User: The target is a bacterial DUF433 domain-containing protein.

Target sequence: MDYRGIITLEPGKRGGRPCIRHMRIAVADVLGWLAAGQTPQQILADFPELTEDDIRASLAYAADRERRLNH

Starting nanobody: EVQLVESGGGLVQPGGSLRLSCAASGFTFSDYAFGWFRQAPGQEREFVAAIAAKTSYIDYSDSAEGRFTISRDNAKNTVYLQMNSLKPEDTGVYFCARANSATSLGRAEVWGQGTQVTVSS

This is the structural model for those sequences.
Amino acid sequence: MDYRGIITLEPGKRGGRPCIRHMRIAVADVLGWLAAGQTPQQILADFPELTEDDIRASLAYAADRERRLNH
Amino acid sequence: EVQLVESGGGLVQPGGSLRLSCAASGFTFSDYAFGWFRQAPGQEREFVAAIAAKTSYIDYSDSAEGRFTISRDNAKNTVYLQMNSLKPEDTGVYFCARANSATSLGRAEVWGQGTQVTVSS
Repeated sequence: MDYRGIITLEPGKRGGRPCIRHMRIAVADVLGWLAAGQTPQQILADFPELTEDDIRASLAYAADRERRLNH
Repeated sequence: EVQLVESGGGLVQPGGSLRLSCAASGFTFSDYAFGWFRQAPGQEREFVAAIAAKTSYIDYSDSAEGRFTISRDNAKNTVYLQMNSLKPEDTGVYFCARANSATSLGRAEVWGQGTQVTVSS
């Protein structure tokens, strides 16, 4: 999945962490919710502005970062 | 009637602590996100902290991170702001806000009356 149209890096926003579009929801937030057993449905209920593609983009970003760090 | 009522403000010395409470009534508390904002005289209202309804999402302003803790108690219909290591620049009126999403609190239409926090020696 190409996350570049969804995941942004803005200096000063959430400490410079990658976030979803113009929002203050970080990739790390999404990963933490999923790791705690929260479902995509629960996430979308809290943040109606989000889509399933936003959740997938967060996972894609994290997977890509993991590959880069383990070289 | 939809209401948010803040309490727990007061005068405190630098380095001190306060716990603010926001008692909610007139709506289903667990369906909403909440946040704290503050306003010093002559300044715009500024974001302090946010907490979501269903997820474990919490966000803080840079000035609050590491010193303040937002929490909620759904059984008591109350949102809290624990403020530690208080500084004179934390002085202002603290407002509780309700929104559908923790990321839309800046456009919230339900606010409390505010509680004054003064940090001074």

Reply: All structures and binding changes described here are computed predictions, not experimental observations.

User: Numbering each chain sequentially, what does mutating the binder's Thr55 to Val in CDR2 do?

Reply: Predicted binding is much stronger, and this variant becomes the working design. Threonine rests against the target's Trp33, Gln38, Ile43 and Asp46. Valine gives up the side-chain hydrogen bond to Asp46, but keeps the backbone one and the packing, and also reaches target Phe47. Nearby, binder Ser56 gains a backbone hydrogen bond to Trp33, while binder Lys54 loses one to Gln38. This largely hydrophobic pocket probably suits a methyl group better than a hydroxyl.

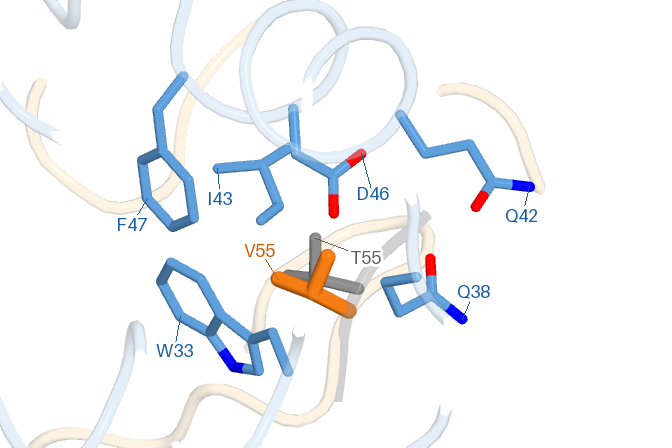
Thr55 to Val, with the old side chain in gray, the new one in orange and target residues, including Trp33, Ile43 and Phe47, in blue. Dashes in these pictures mark polar contacts in a single prediction; the text follows the consensus of the predictions, so the two can differ.

User: What about its neighbor, Lys54 to Arg?

Reply: The mutation is predicted to be harmless but no real help, so lysine stays. Both residues contact target Asp46. Arginine adds a salt bridge there, packing against target Ala45 and a backbone hydrogen bond to target Gln38, yet these bring no clear benefit.

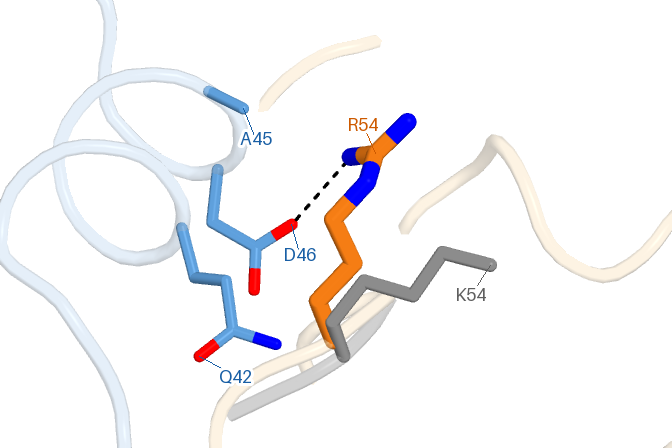
Lys54 to Arg beside target Gln42, Ala45 and Asp46.

User: How does Val55 to Trp fare?

Reply: It underperforms badly in silico. Tryptophan holds none of valine's contacts steadily, and binder Lys54 loses its backbone hydrogen bond to target Asp46. Salt bridges form elsewhere without making up the difference. The double ring is probably too large for the pocket.

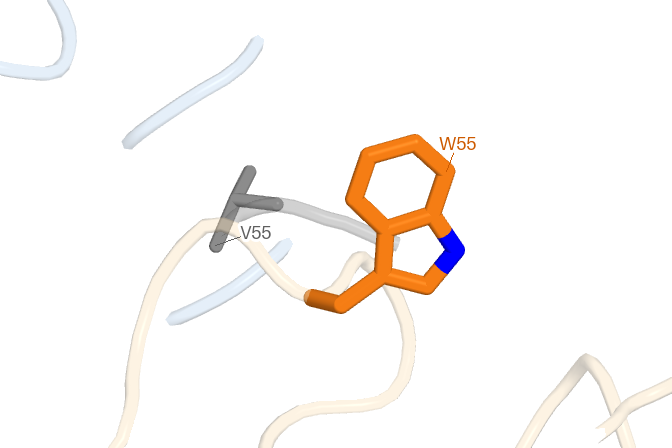
Val55 to Trp, with the old binder overlaid on the new pose and no target residue near enough to draw.

User: And Ser101 to His, in CDR3?

Reply: That is a predicted loss. Serine hydrogen-bonds to target Glu49, whereas histidine bonds to the backbone of target Asp46 and leans on target Pro48. The binder's Ala52 and Ala102 come off target Phe47, and Val55 off target Ile43, suggesting that the larger side chain disturbs the surrounding fit.

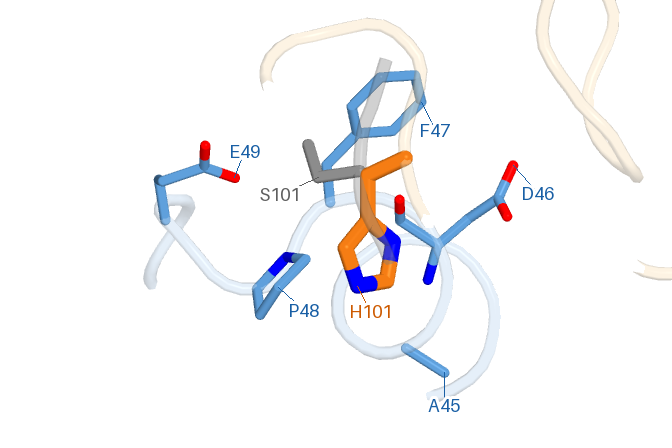
Ser101 to His near target Asp46, Pro48 and Glu49.

User: What happens with Val55 to Lys?

Reply: Predicted binding is far weaker. No reliable bound arrangement emerges, so lysine's contacts cannot be described. A long, charged side chain is plausibly costly to bury where valine meets target Trp33, Ile43 and Phe47.

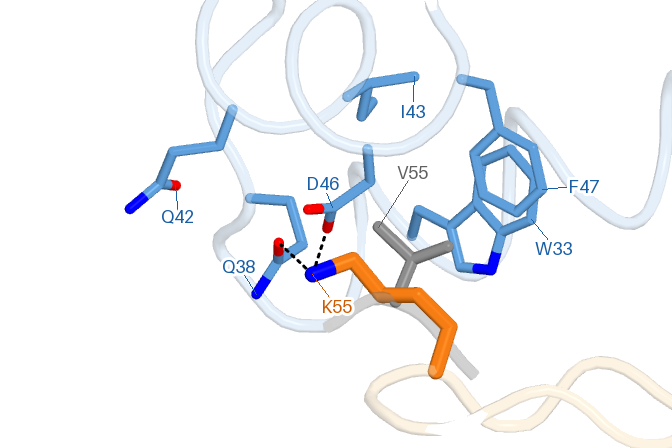
Val55 to Lys with target Trp33, Ile43, Asp46 and Phe47.

User: What does Thr103 to Leu do in CDR3?

Reply: It gives a predicted gain and joins Val55 in the working design. Threonine touches the target's Ile25 and Phe47 and hydrogen-bonds to its Glu49. Leucine loses that bond but packs against all three and extends to target Met23. The wider nonpolar contact may outweigh the lost bond.

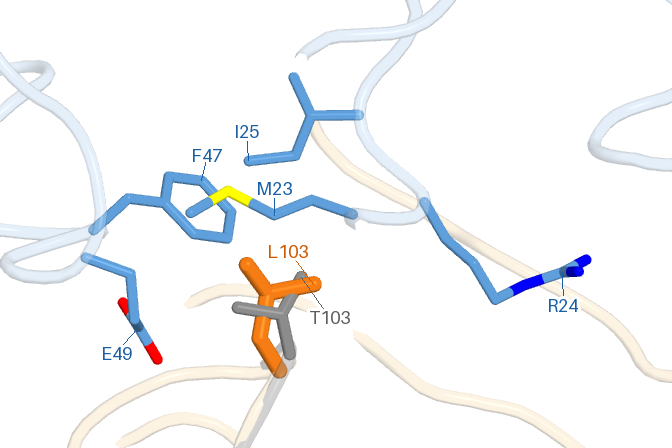
Thr103 to Leu among target Met23, Ile25, Phe47 and Glu49.

User: How about Ala53 to Tyr in CDR2?

Reply: This is predicted to be very harmful. Like alanine, tyrosine only grazes target Asp46, and the binder's Ala52 and Ala102 both lose contact with target Phe47. The ring seems to unsettle its neighbors while adding nothing itself.

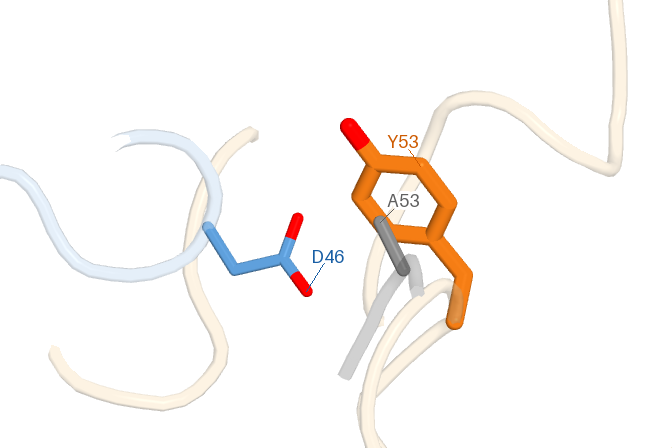
Ala53 to Tyr beside target Asp46.

User: And Asn100 to Lys in CDR3?

Reply: Predicted binding is essentially unchanged, and asparagine stays. Either side chain merely brushes target Asp46, so the added positive charge finds no salt bridge.

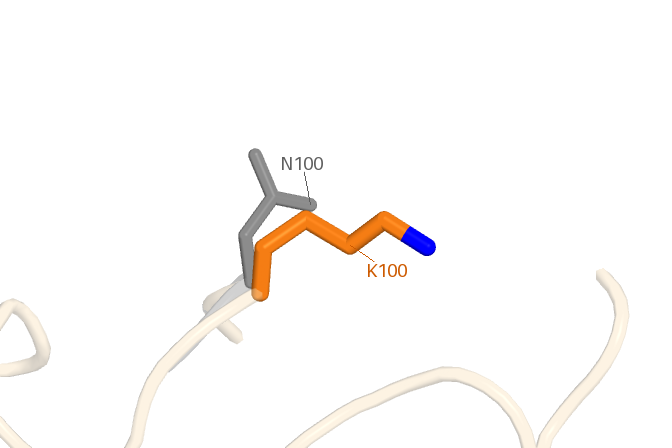
Asn100 to Lys, with no target residue close enough to show.

User: What comes of Tyr57 to Phe in CDR2?

Reply: The variant underperforms in silico. The ring still lies against the target's Ile25, Asp29, Trp33 and Phe47, but without the hydroxyl it cannot hydrogen-bond to the backbone of target Arg24. Binder Ile58 and Asp59 also each lose a contact with target Arg14, so the hydroxyl may help hold this stretch in place.

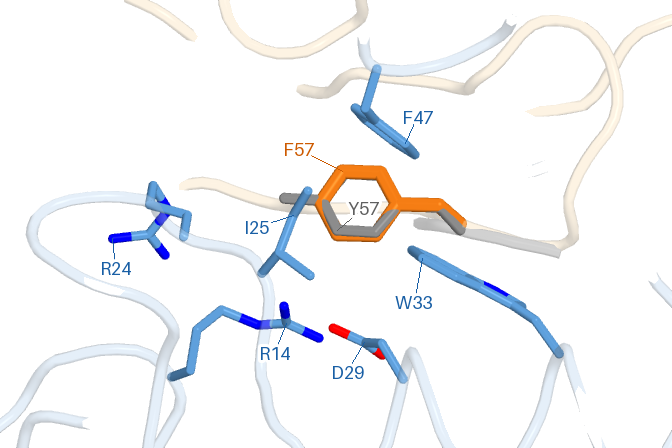
Tyr57 to Phe with target Arg14, Arg24, Ile25 and Trp33.

User: What about Val55 to His?

Reply: The predicted loss is large. Histidine hydrogen-bonds to target Gln38 and Asp46 but lacks valine's packing against Ile43 and Phe47. Binder Lys54 and Ser56 lose their backbone hydrogen bonds to the target too. New polar contacts apparently cannot replace a snug hydrophobic fit.

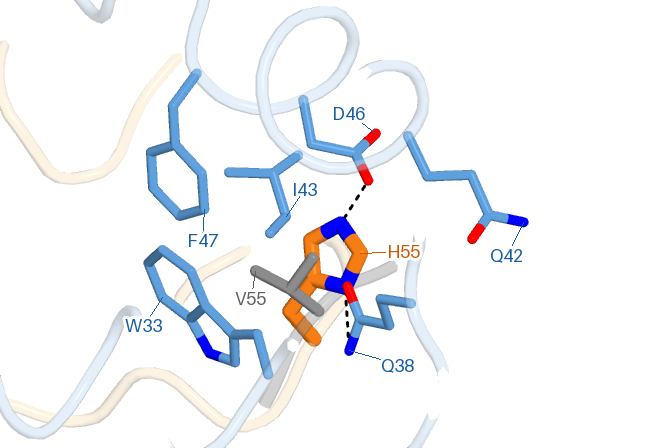
Val55 to His among target Gln38, Ile43, Asp46 and Phe47.

User: How does Ser56 to Thr compare?

Reply: It performs about the same in silico, so serine remains. This binder position bonds to target Trp33 through the backbone, which either residue can do.

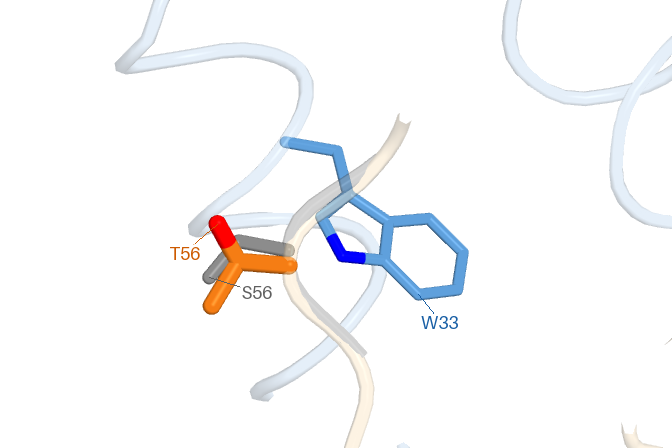
Ser56 to Thr beside target Trp33.

User: And Val55 to Arg?

Reply: Predicted binding is much weaker. Arginine makes no lasting target contact in place of valine's packing, and the backbone hydrogen bonds from binder Lys54 and Ile58 disappear. Even with the target's acidic Asp46 nearby, the pocket seems unable to house a long, charged side chain.

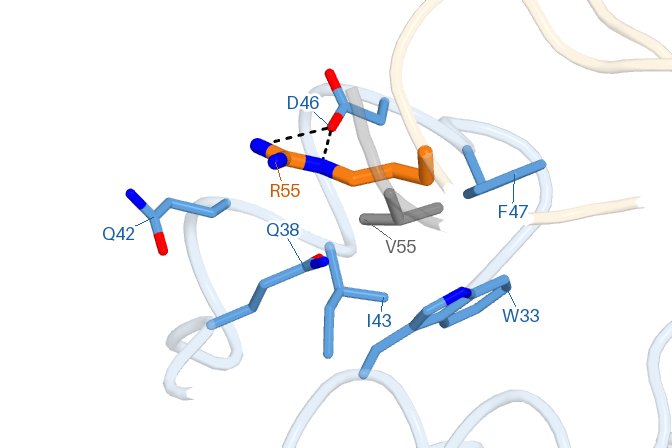
Val55 to Arg with target Trp33, Ile43, Asp46 and Phe47.

User: What does Asp59 to Tyr do in CDR2?

Reply: It is predicted to be strongly harmful. Aspartate forms salt bridges with target Arg14 and Arg24. Tyrosine packs against Arg24 and hydrogen-bonds to it, but both bridges go, as does binder Ile58's backbone bond to Arg14. These arginines likely favor a negatively charged partner.

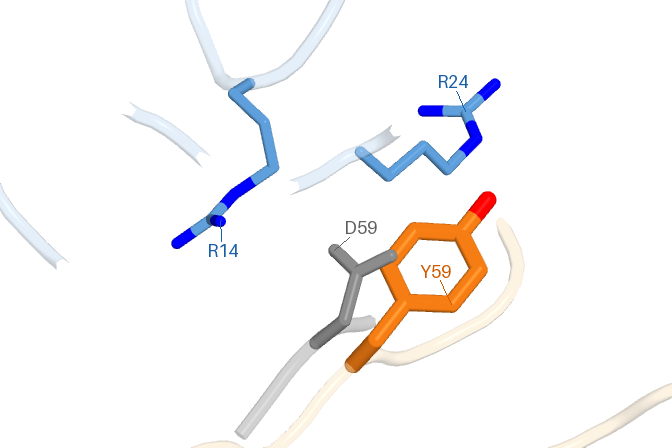
Asp59 to Tyr beside target Arg14 and Arg24.

User: How about Tyr57 to Gln?

Reply: It brings a large predicted loss, with a complex too uncertain to read contacts from. Phenylalanine cost less here, which suggests that the aromatic ring, lying against target Ile25, Trp33 and Phe47, matters in addition to the hydroxyl.

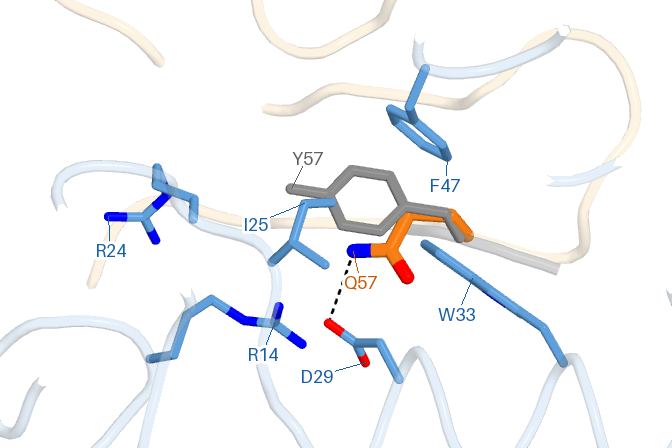
Tyr57 to Gln with target Arg24, Ile25, Trp33 and Phe47.

User: What happens with Ile58 to Thr in CDR2?

Reply: It outperforms the working design in silico and is carried forward. Both residues make a backbone hydrogen bond to target Arg14, and binder Tyr57 now packs against that arginine as well. The benefit may be indirect, since the contact at position 58 itself does not explain it.

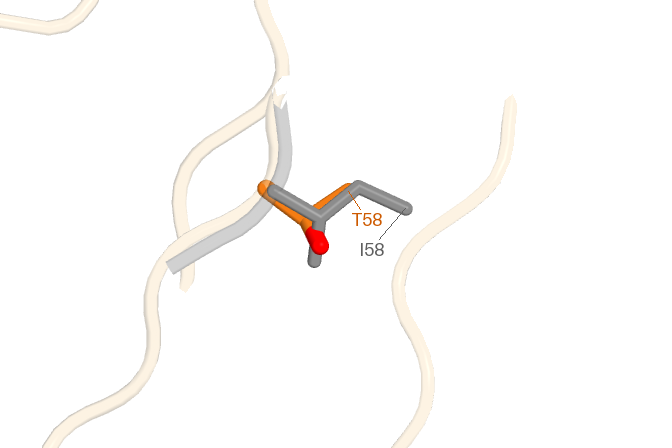
Ile58 to Thr, with no target residue near enough to draw.

User: And Leu103 to Val?

Reply: The mutation is predicted to be neutral, so leucine stays. Valine no longer reaches target Met23 but retains Ile25, Phe47 and Glu49, while binder Tyr57 gains a hydrogen bond to target Arg14. Nonpolar character at this position may therefore count for more than reaching Met23.

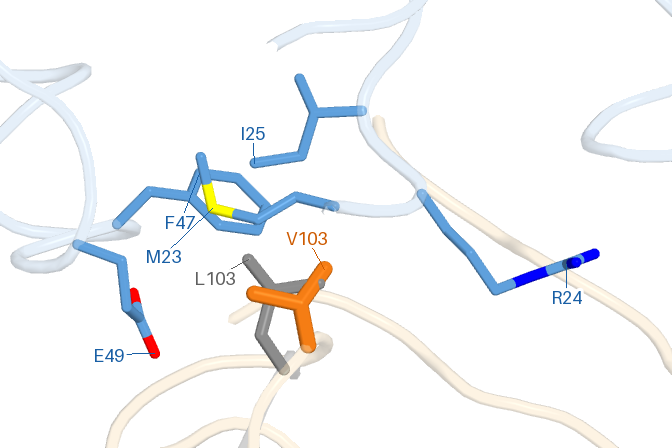
Leu103 to Val among target Met23, Ile25, Phe47 and Glu49.

User: What about Leu103 to Tyr?

Reply: Predicted binding is far weaker. Tyrosine touches target Met23 and Glu49 but loses Ile25 and Phe47. At target Arg14, binder Tyr57 trades packing for a hydrogen bond, and binder Thr58 loses its backbone bond. The ring probably cannot settle where leucine and valine fit.

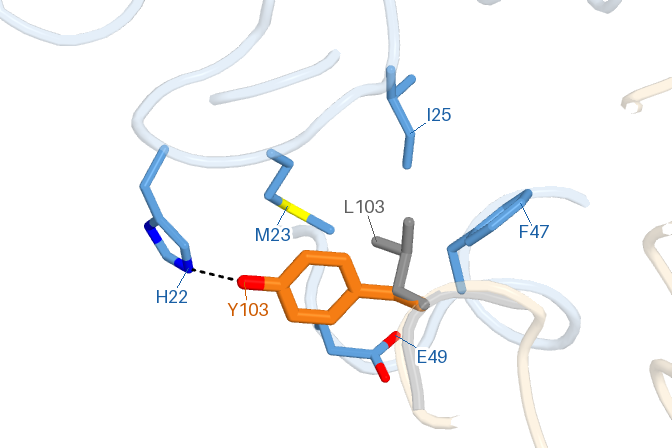
Leu103 to Tyr with target Met23, Ile25, Phe47 and Glu49.

User: Which design is best overall?

Reply: The one combining Thr55 to Val, Ile58 to Thr and Thr103 to Leu. Its predicted binding is much stronger than the starting nanobody's, and its interface is modelled with confidence.

Final sequence: EVQLVESGGGLVQPGGSLRLSCAASGFTFSDYAFGWFRQAPGQEREFVAAIAAKVSYTDYSDSAEGRFTISRDNAKNTVYLQMNSLKPEDTGVYFCARANSALSLGRAEVWGQGTQVTVSS

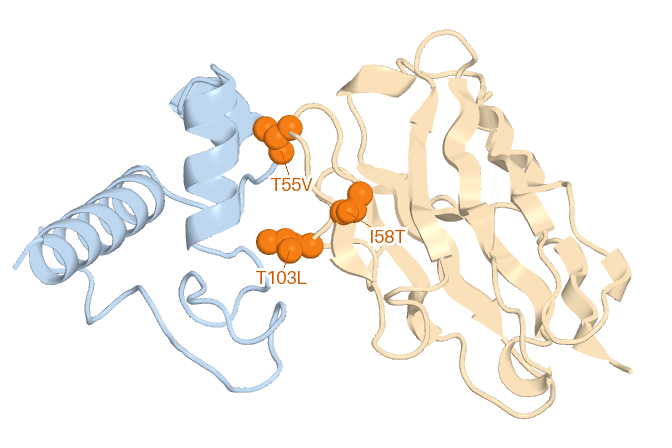
The final complex, with the target in pale blue, the binder in pale orange and the side chains that differ from the start as orange spheres.

User: What does this target want from a binder?

Reply: The predictions favor close hydrophobic packing around the target's Ile25, Trp33, Ile43 and Phe47, supplied by binder positions 55, 57 and 103. Position 55 does best with small, nonpolar valine. Position 57 favors tyrosine, for both its ring and its hydroxyl, and position 103 suits an aliphatic residue such as leucine or valine.

Around that core, they favor binder Asp59 facing target Arg14 and Arg24, binder Ser101 bonding to target Glu49, and threonine over isoleucine at 58, with the CDR2 backbone hydrogen bonds intact. They argue against bulky or positively charged residues at 55, large rings at 53, 101 or 103, and losing the charge at 59. Extra polar contacts are not expected to help when they cost the core its fit.